# Editing a minibinder against a bacterial YCII-related domain-containing protein

Target sequence: MSTDGTYLAVFLSNKTSPRWRAWDAMSEEDRRAKAEAGVAAVKAWDAKHRDVIVYGGGPLGSTKRTSLEGVADAVNELTVFVVVRAPSHEAAAKLFENHPHMTIFPCDAVDVMPLLSGPSES

Starting binder sequence: MLSKEMKVELDKIGLEVVSKITLETDMHEIRRLIEAAFKERGIDTRTEEGIYAFHLVLFEFSMLDQQKTEENIEKFRRMLERELARNERELAQ

Modelled complex:
């Protein structure tokens, strides 16, 4: 058994980006076909990487933003997340090369960040 | 791949769920409405086609929820109406 670190991967999509606009401009038939292919491809990716997925995550809904001004509705670019383990940050990032969220769905990128918590003995 | 029959059922499910949501409806409640609509129609989400269909509907509503406005809800409803009409014509042919 190897000891790996954990990493949060968050897929980013701007609703005004060229990729999002192209997706939104498709005919309903073409968009449904793309979504069918995308869901199948993501499920295949998940199955291939089952051993390193710590938390399968999934699509994110609308945003509430809590600040010193209270709770309000907000918009951000965060669309999907997954948590993985990997032997290094670079290895974690490379898992997501050509991920179907970017090759089929209109995500622009995925940010991969170490998950850090309190002392490791906790 | 979805059968022609399943495509029609998914559009009907989408129209039912979208009719029950508002700007205040939480995405966890939307997921529960989707689950209930599948159960009501006897669609078994343990089968390959059923679970695939469930995730497709969930994906579509998650995208709507990310930009949930009255305008986008209505746009989504009209899109589902057009898809249902097309899919029903194709099934009837």
């Amino acid at each position: 058994m190897s000891t790996d670190g954990t990493y949060l991967a968050v897929f980013l999509s701007n609703k005004t980006s060229p990729r999002w606009r192209a997706w939104d401009a498709m005919s309903e038939e073409d968009r449904r076909a793309k979504a069918e292919a995308g869901v199948a491809a993501v499920k295949a990716w998940d199955a291939k990487h089952r051993d390193v997925i710590v938390y399968g995550g999934g699509p994110l809904g609308s945003t509430k933003r809590t600040s010193l001004e209270g709770v309000a509705d907000a918009v951000n670019e965060l669309t999907v997340f997954v948590v993985v383990r990997a032997p290094s940050h670079e290895a974690a990032a490379k898992l997501f090369e050509n991920h179907p969220h970017m090759t089929i769905f209109p995500c622009d990128a995925v940010d991969v960040m170490p998950l850090l918590s309190g002392p490791s003995e906790s | 791949m979805l059968s022609k029959e399943m495509k029609v059922e998914l559009d009907k499910i989408g129209l039912e769920v979208v009719s029950k949501i508002t700007l205040e409806t939480d995405m966890h409640e939307i997921r529960r409405l989707i689950e209930a609509a599948f159960k009501e129609r006897g669609i078994d989400t343990r089968t390959e086609e059923g679970i695939y269909a469930f995730h497709l509907v969930l994906f579509e509503f998650s995208m709507l929820d990310q930009q949930k406005t009255e305008e986008n809800i209505e746009k989504f409803r009209r899109m589902l109406e057009r898809e249902l009409a097309r899919n029903e014509r194709e099934l009837a042919q």

The site on the target, a bacterial YCII-related domain-containing protein, combined charged helical residues (E28, E29, R32, E36, K43), nonpolar surfaces (W20, W23, A35, V39, A40, F105) and a loop stretch from P59 to S62. The 93-residue binder faced it mainly with helices 3 and 4.

All structures and binding outcomes here were computed, and none came from an experiment. Each variant was made from, and compared with, the best design so far, called the incumbent.

## Variant 1: Y52L

Binder Y52, in helix 3, lay against target E36, V39 and A40 and hydrogen-bonded to the E36 backbone. The variant was predicted to bind far better and became the incumbent. L52 kept the V39 and A40 contacts, while binder M1 and the L2 backbone made new contacts with target E36. The smaller side chain probably covered the nonpolar patch while leaving room for the binder's N-terminus.

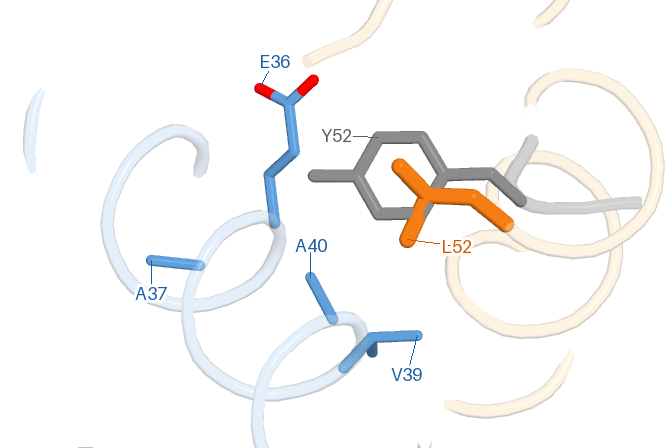
Y52L beside target E36, A37, V39 and A40, with the old side chain gray, the new one orange and target residues blue. The close-ups each come from a single predicted structure, whose polar contacts are dashed; the description keeps to bonds found in a majority of the models.

## Variant 2: E60D+Q67R

Binder E60, in helix 3, rested on target R32 and formed a salt bridge with it, while loop residue Q67 touched target K15. The pair gave a poorer predicted binder. D60 kept the bridge but not the packing, binder D11 lost its own bridge to R32, and R67 only grazed the target. Aspartate, one methylene shorter, may have lacked the reach.

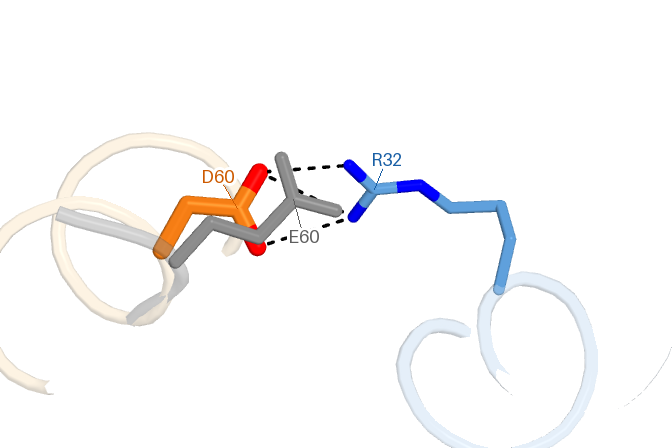
E60D beside target R32.

## Variant 3: E90I

Binder E90, in helix 4, sat near the like-charged target E29. Predicted binding was essentially unchanged, and the incumbent stayed. I90 made no lasting target contact, and the repulsion it removed was probably unimportant.

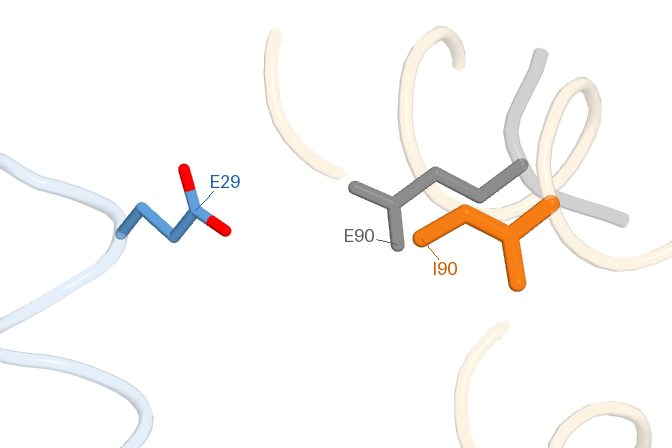
E90I beside target E29.

## Variant 4: M1H+D11W

The binder's N-terminal M1 touched target E36 and A37, and D11, in helix 1, formed a salt bridge with target R32. This variant was predicted to bind far worse. H1 lost steady contact, W11 lay against R32, and binder E83 lost its bridge to that arginine. Reduced charge pairing was a plausible cause, although the edits were not separated.

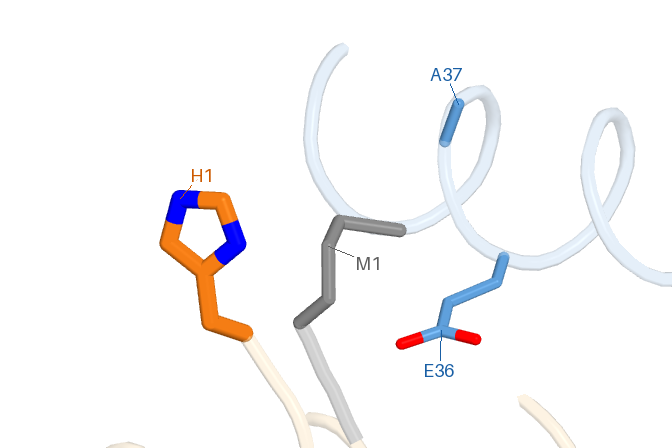
M1H beside target E36 and A37.

## Variant 5: M63E+D65Y

In binder helix 3, M63 rested on target W20 and D65 hydrogen-bonded to target S62. The result was a poorer predicted binder. E63 only brushed target W20 and W23, as Y65 did S62. Either a charge against aromatic rings or a bulky ring against the loop could have been responsible.

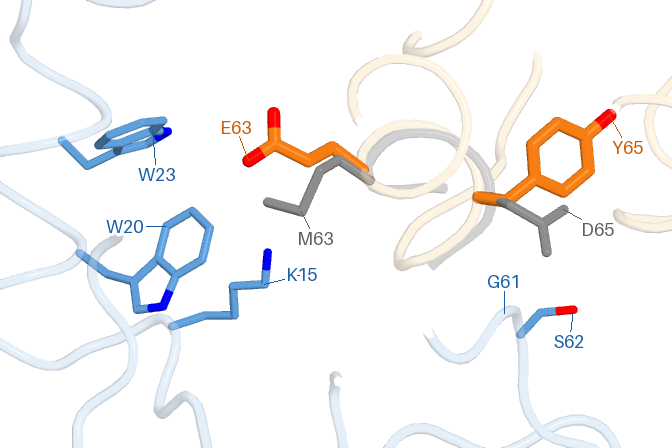
M63E+D65Y beside target K15, W20, W23, G61 and S62.

## Variant 6: L2Y+D65F

Binder L2 met target E36 through packing and a backbone hydrogen bond, while D65 bonded to target S62. Predicted binding was far worse. Y2 kept only the packing, binder M1 left E36, and F65 lay on target G61 without bonding to S62. The rings may have been too large for either setting.

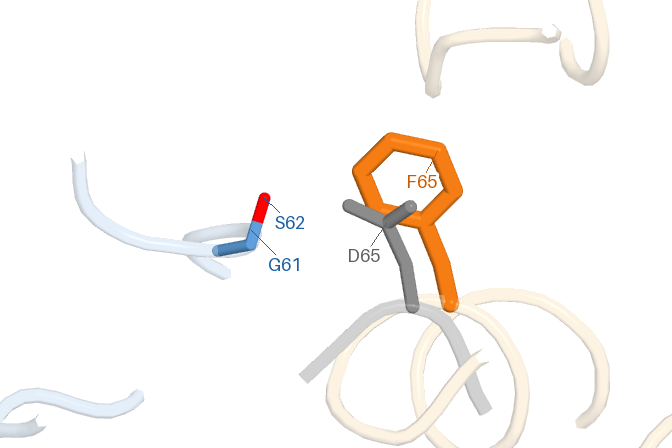
D65F beside target G61 and S62.

## Variant 7: E60D+E88K

Binder E60 leaned on and paired with target R32, whereas E88, in helix 4, had no regular target partner. The variant was predicted to bind worse. K88 also stayed clear of the target. As in variant 2, position 60 lost its packing and binder D11 its salt bridge, pointing to the shortened acid.

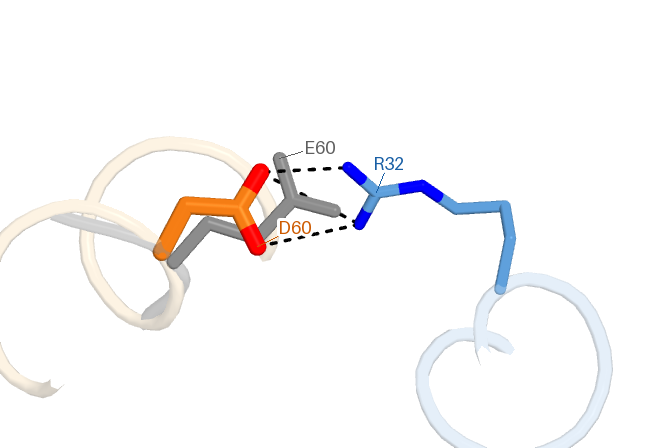
E60D beside target R32.

## Variant 8: L80M+E83P

In binder helix 4, L80 grazed target R32, while E83 paired with R32 but also lay against the negative target E28. Together the edits made a poorer predicted binder. M80 remained marginal, and P83 touched E28 without engaging R32. Proline, which lacks a backbone amide hydrogen, probably disturbed the helix.

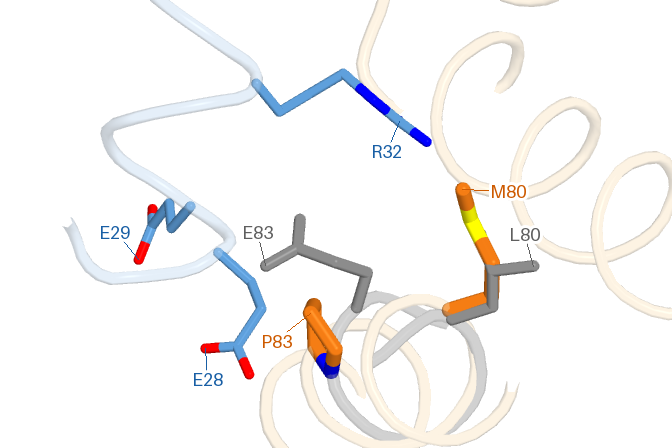
L80M+E83P beside target E28, E29 and R32.

## Variant 9: L10V+E83L

Binder L10, in helix 1, scarcely reached target R32, and E83 sat between target E28 and R32. This combination was predicted to bind far better, and both edits were carried forward. L83 packed against E28 and R32, binder L56 gained contact with R32, and V10 stayed peripheral. The contacts suggested, without isolating it, that leucine relieved repulsion from E28 while covering the aliphatic stems of both charged residues.

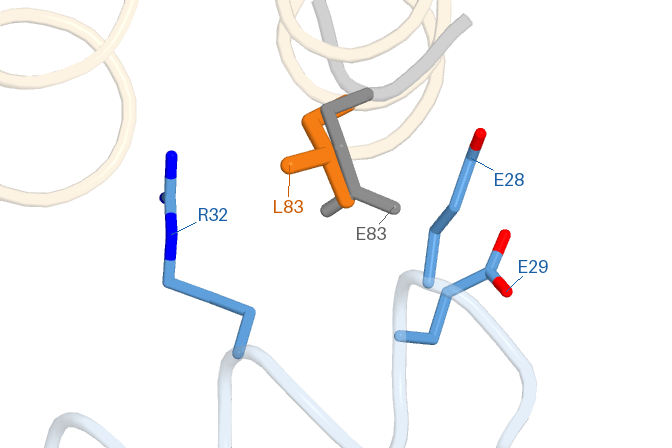
E83L beside target E28, E29 and R32.

## Variant 10: I51S+Q67W

Binder I51, in helix 3, had no lasting target contact, and Q67 touched target K15. The variant was a better predicted binder and became the incumbent. S51 hydrogen-bonded to target K43, W67 lay against target K15 and W20, and binder Q66 engaged target T79. The new hydrogen bond, the broader packing or both may have helped.

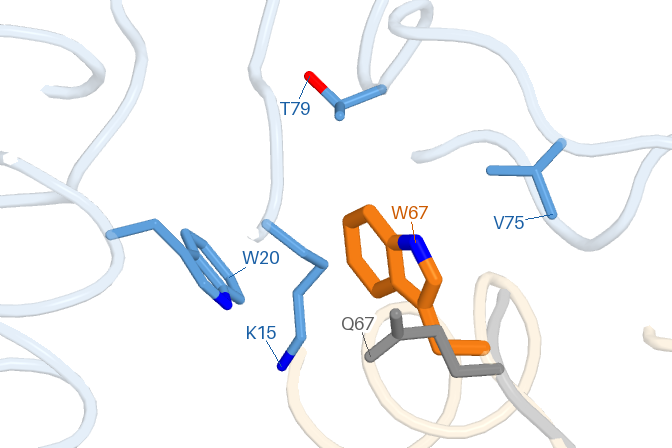
Q67W beside target K15, W20, V75 and T79.

## Variant 11: L58I+D65S

In binder helix 3, L58 rested on target P59, and D65 touched target G61 and bonded to S62. Predicted binding stayed about level, so neither edit was kept. Both new side chains only skimmed the loop. The D65 hydrogen bonds thus seemed dispensable, suggesting that any harm from the earlier aromatics there came from bulk.

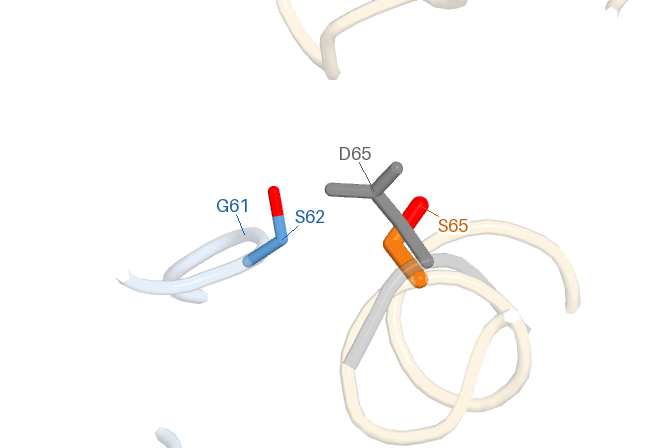
D65S beside target G61 and S62.

## Variant 12: L56P+F59Y

Midway along binder helix 3, L56 contacted target R32, A35 and E36, and F59 contacted target V39 and F105. The variant was predicted to bind far worse. P56 reached only V39, Y59 kept only F105, and binder Q66 lost target T79. Proline probably distorted the main interface helix, though the added hydroxyl may also have mattered.

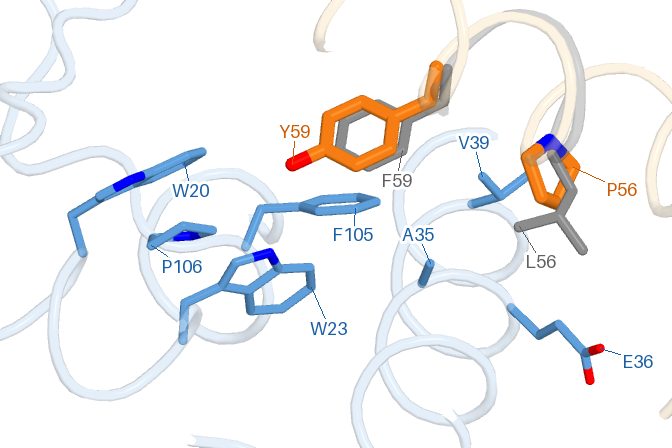
L56P+F59Y beside target W20, W23, A35, E36, V39 and F105.

## Variant 13: D11Y+L56Y

Binder D11 paired with target R32, and L56 lay across R32, A35 and E36 on the target helix. The tyrosines gave a far poorer predicted binder. Y11 replaced the salt bridge with a hydrogen bond and packing, while Y56 lost R32. Lost charge, crowding at position 56 or both could account for this.

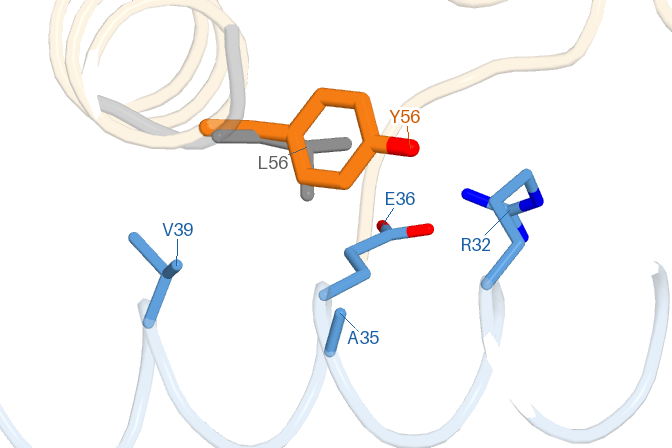
L56Y beside target R32, A35, E36 and V39.

## Variant 14: V10D

Binder V10 made only glancing contact with target R32. The variant was predicted to bind about as well as the incumbent and was not kept. D10 found no steady partner, suggesting that an acid must be properly placed to benefit from a nearby arginine.

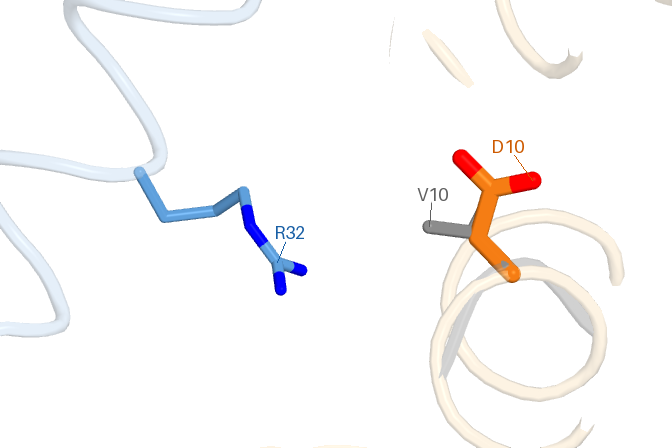
V10D beside target R32.

## Variant 15: E60D+L80R

Binder E60 held target R32 by charge and packing, while L80 merely brushed it. Predicted binding was worse. D60 again kept only the salt bridge, and R80 put a positive charge near R32. Repulsion may have added to the cost of the shorter acid.

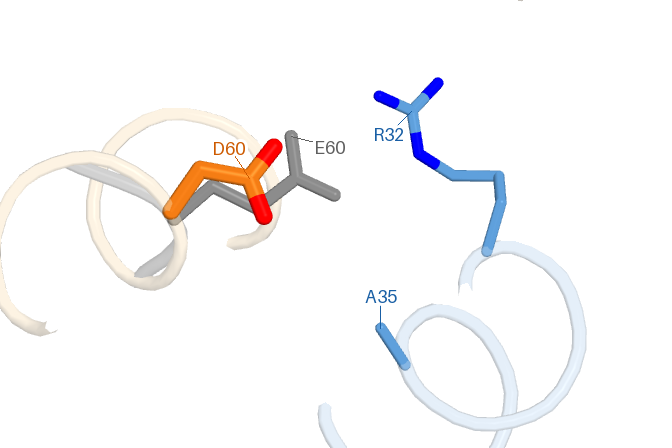
E60D beside target R32 and A35.

## Variant 16: W67R

Binder W67 lay against target K15 and W20. The edit made little difference to predicted binding, and W67 stayed. R67 kept both contacts and added a salt bridge to target D24. Either large side chain apparently served, which further implicated E60D in variant 2.

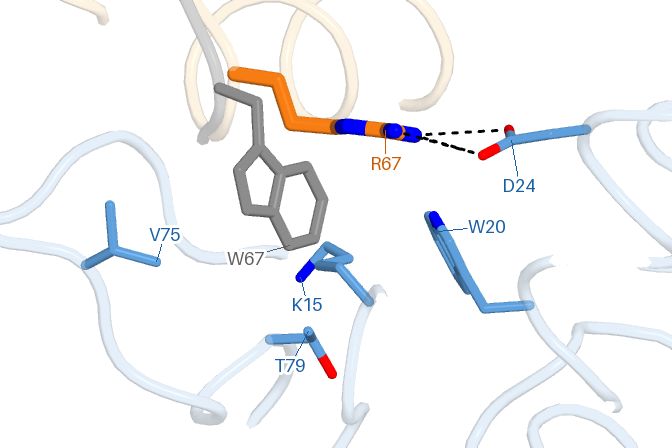
W67R beside target K15, W20, D24, V75 and T79.

## Variant 17: D11Q+R82T

Binder D11 formed a salt bridge with target R32, as did binder R82, in helix 4, with target E28. This was a far poorer predicted binder. Q11 hardly reached R32, and T82 lost steady contact. The missing charge pairs were the likely cause, in unknown proportions.

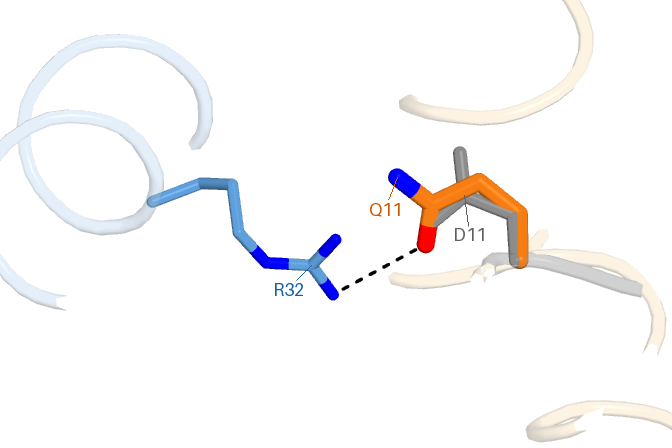
D11Q beside target R32.

## Variant 18: L52Y+L80R

Binder L52 covered target V39 and A40, and L80 grazed target R32. The variant was predicted to bind worse. Y52 regained its hydrogen bond to the target E36 backbone, but binder L2 lost its packing on E36, and R80 sat near the like-charged R32. The result agreed with variant 1, although repulsion may have contributed.

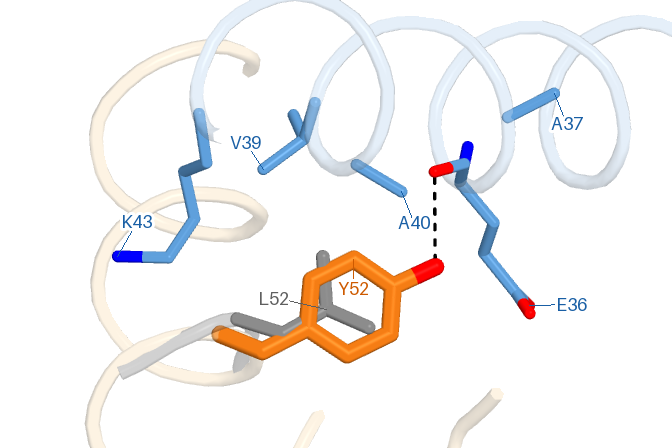
L52Y beside target E36, A37, V39, A40 and K43.

## Variant 19: M1K+L83R

Binder M1 touched target E36, and L83 nestled among target E28, E29 and R32. Predicted binding was far worse. K1 scarcely met E36, and R83 left the acids while staying against R32. Like-charge repulsion and lost packing offered a likely explanation, though neither edit was tested alone.

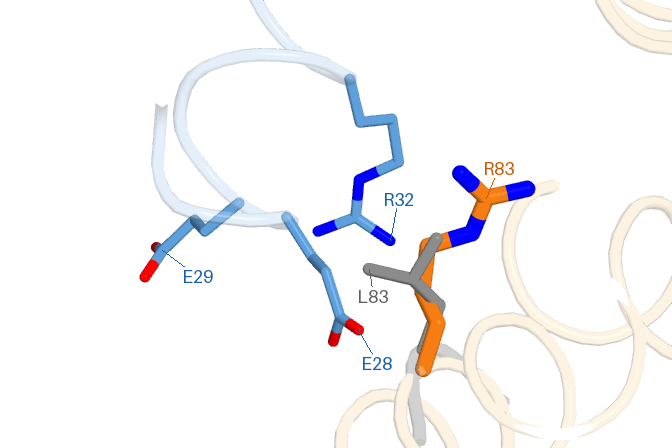
L83R beside target E28, E29 and R32.

## The final design and what the target wants

The best design was variant 10, carrying L10V+I51S+Y52L+Q67W+E83L. It was predicted to bind far better than the start, with a confidently modelled interface.

Final sequence: MLSKEMKVEVDKIGLEVVSKITLETDMHEIRRLIEAAFKERGIDTRTEEGSLAFHLVLFEFSMLDQWKTEENIEKFRRMLERLLARNERELAQ

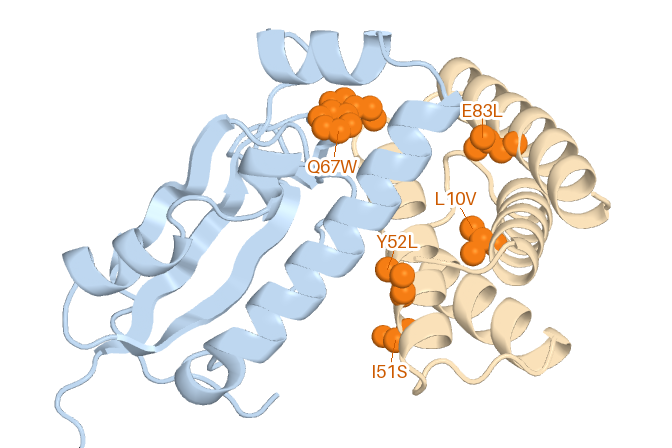
The final complex, with the target pale blue, the binder pale orange and side chains that differ from the start as orange spheres.

The predictions favored a binder that surrounded target R32 with both charge and packing: aspartate at binder position 11, the longer glutamate at 60, and leucines at 56 and 83, with binder R82 pairing with target E28 nearby. These preferences were inferred from paired edits. The clearest single preference was leucine over tyrosine at binder position 52, against target V39 and A40.

Elsewhere, the favored design set nonpolar F59 against target V39 and F105, M63 against target W20 and W23, and polar S51 and Q66 where they could form hydrogen bonds. Binder position 65 accepted a small polar residue, 67 accepted tryptophan or arginine, and 10 and 90 seemed to matter little.

The predictions disfavored variants that put proline in the interface helices, positive charge at binder positions 80 or 83, aromatic bulk at 2, 56 or 65, or an acid at 63, as well as those that shortened E60 or replaced M1 or D11.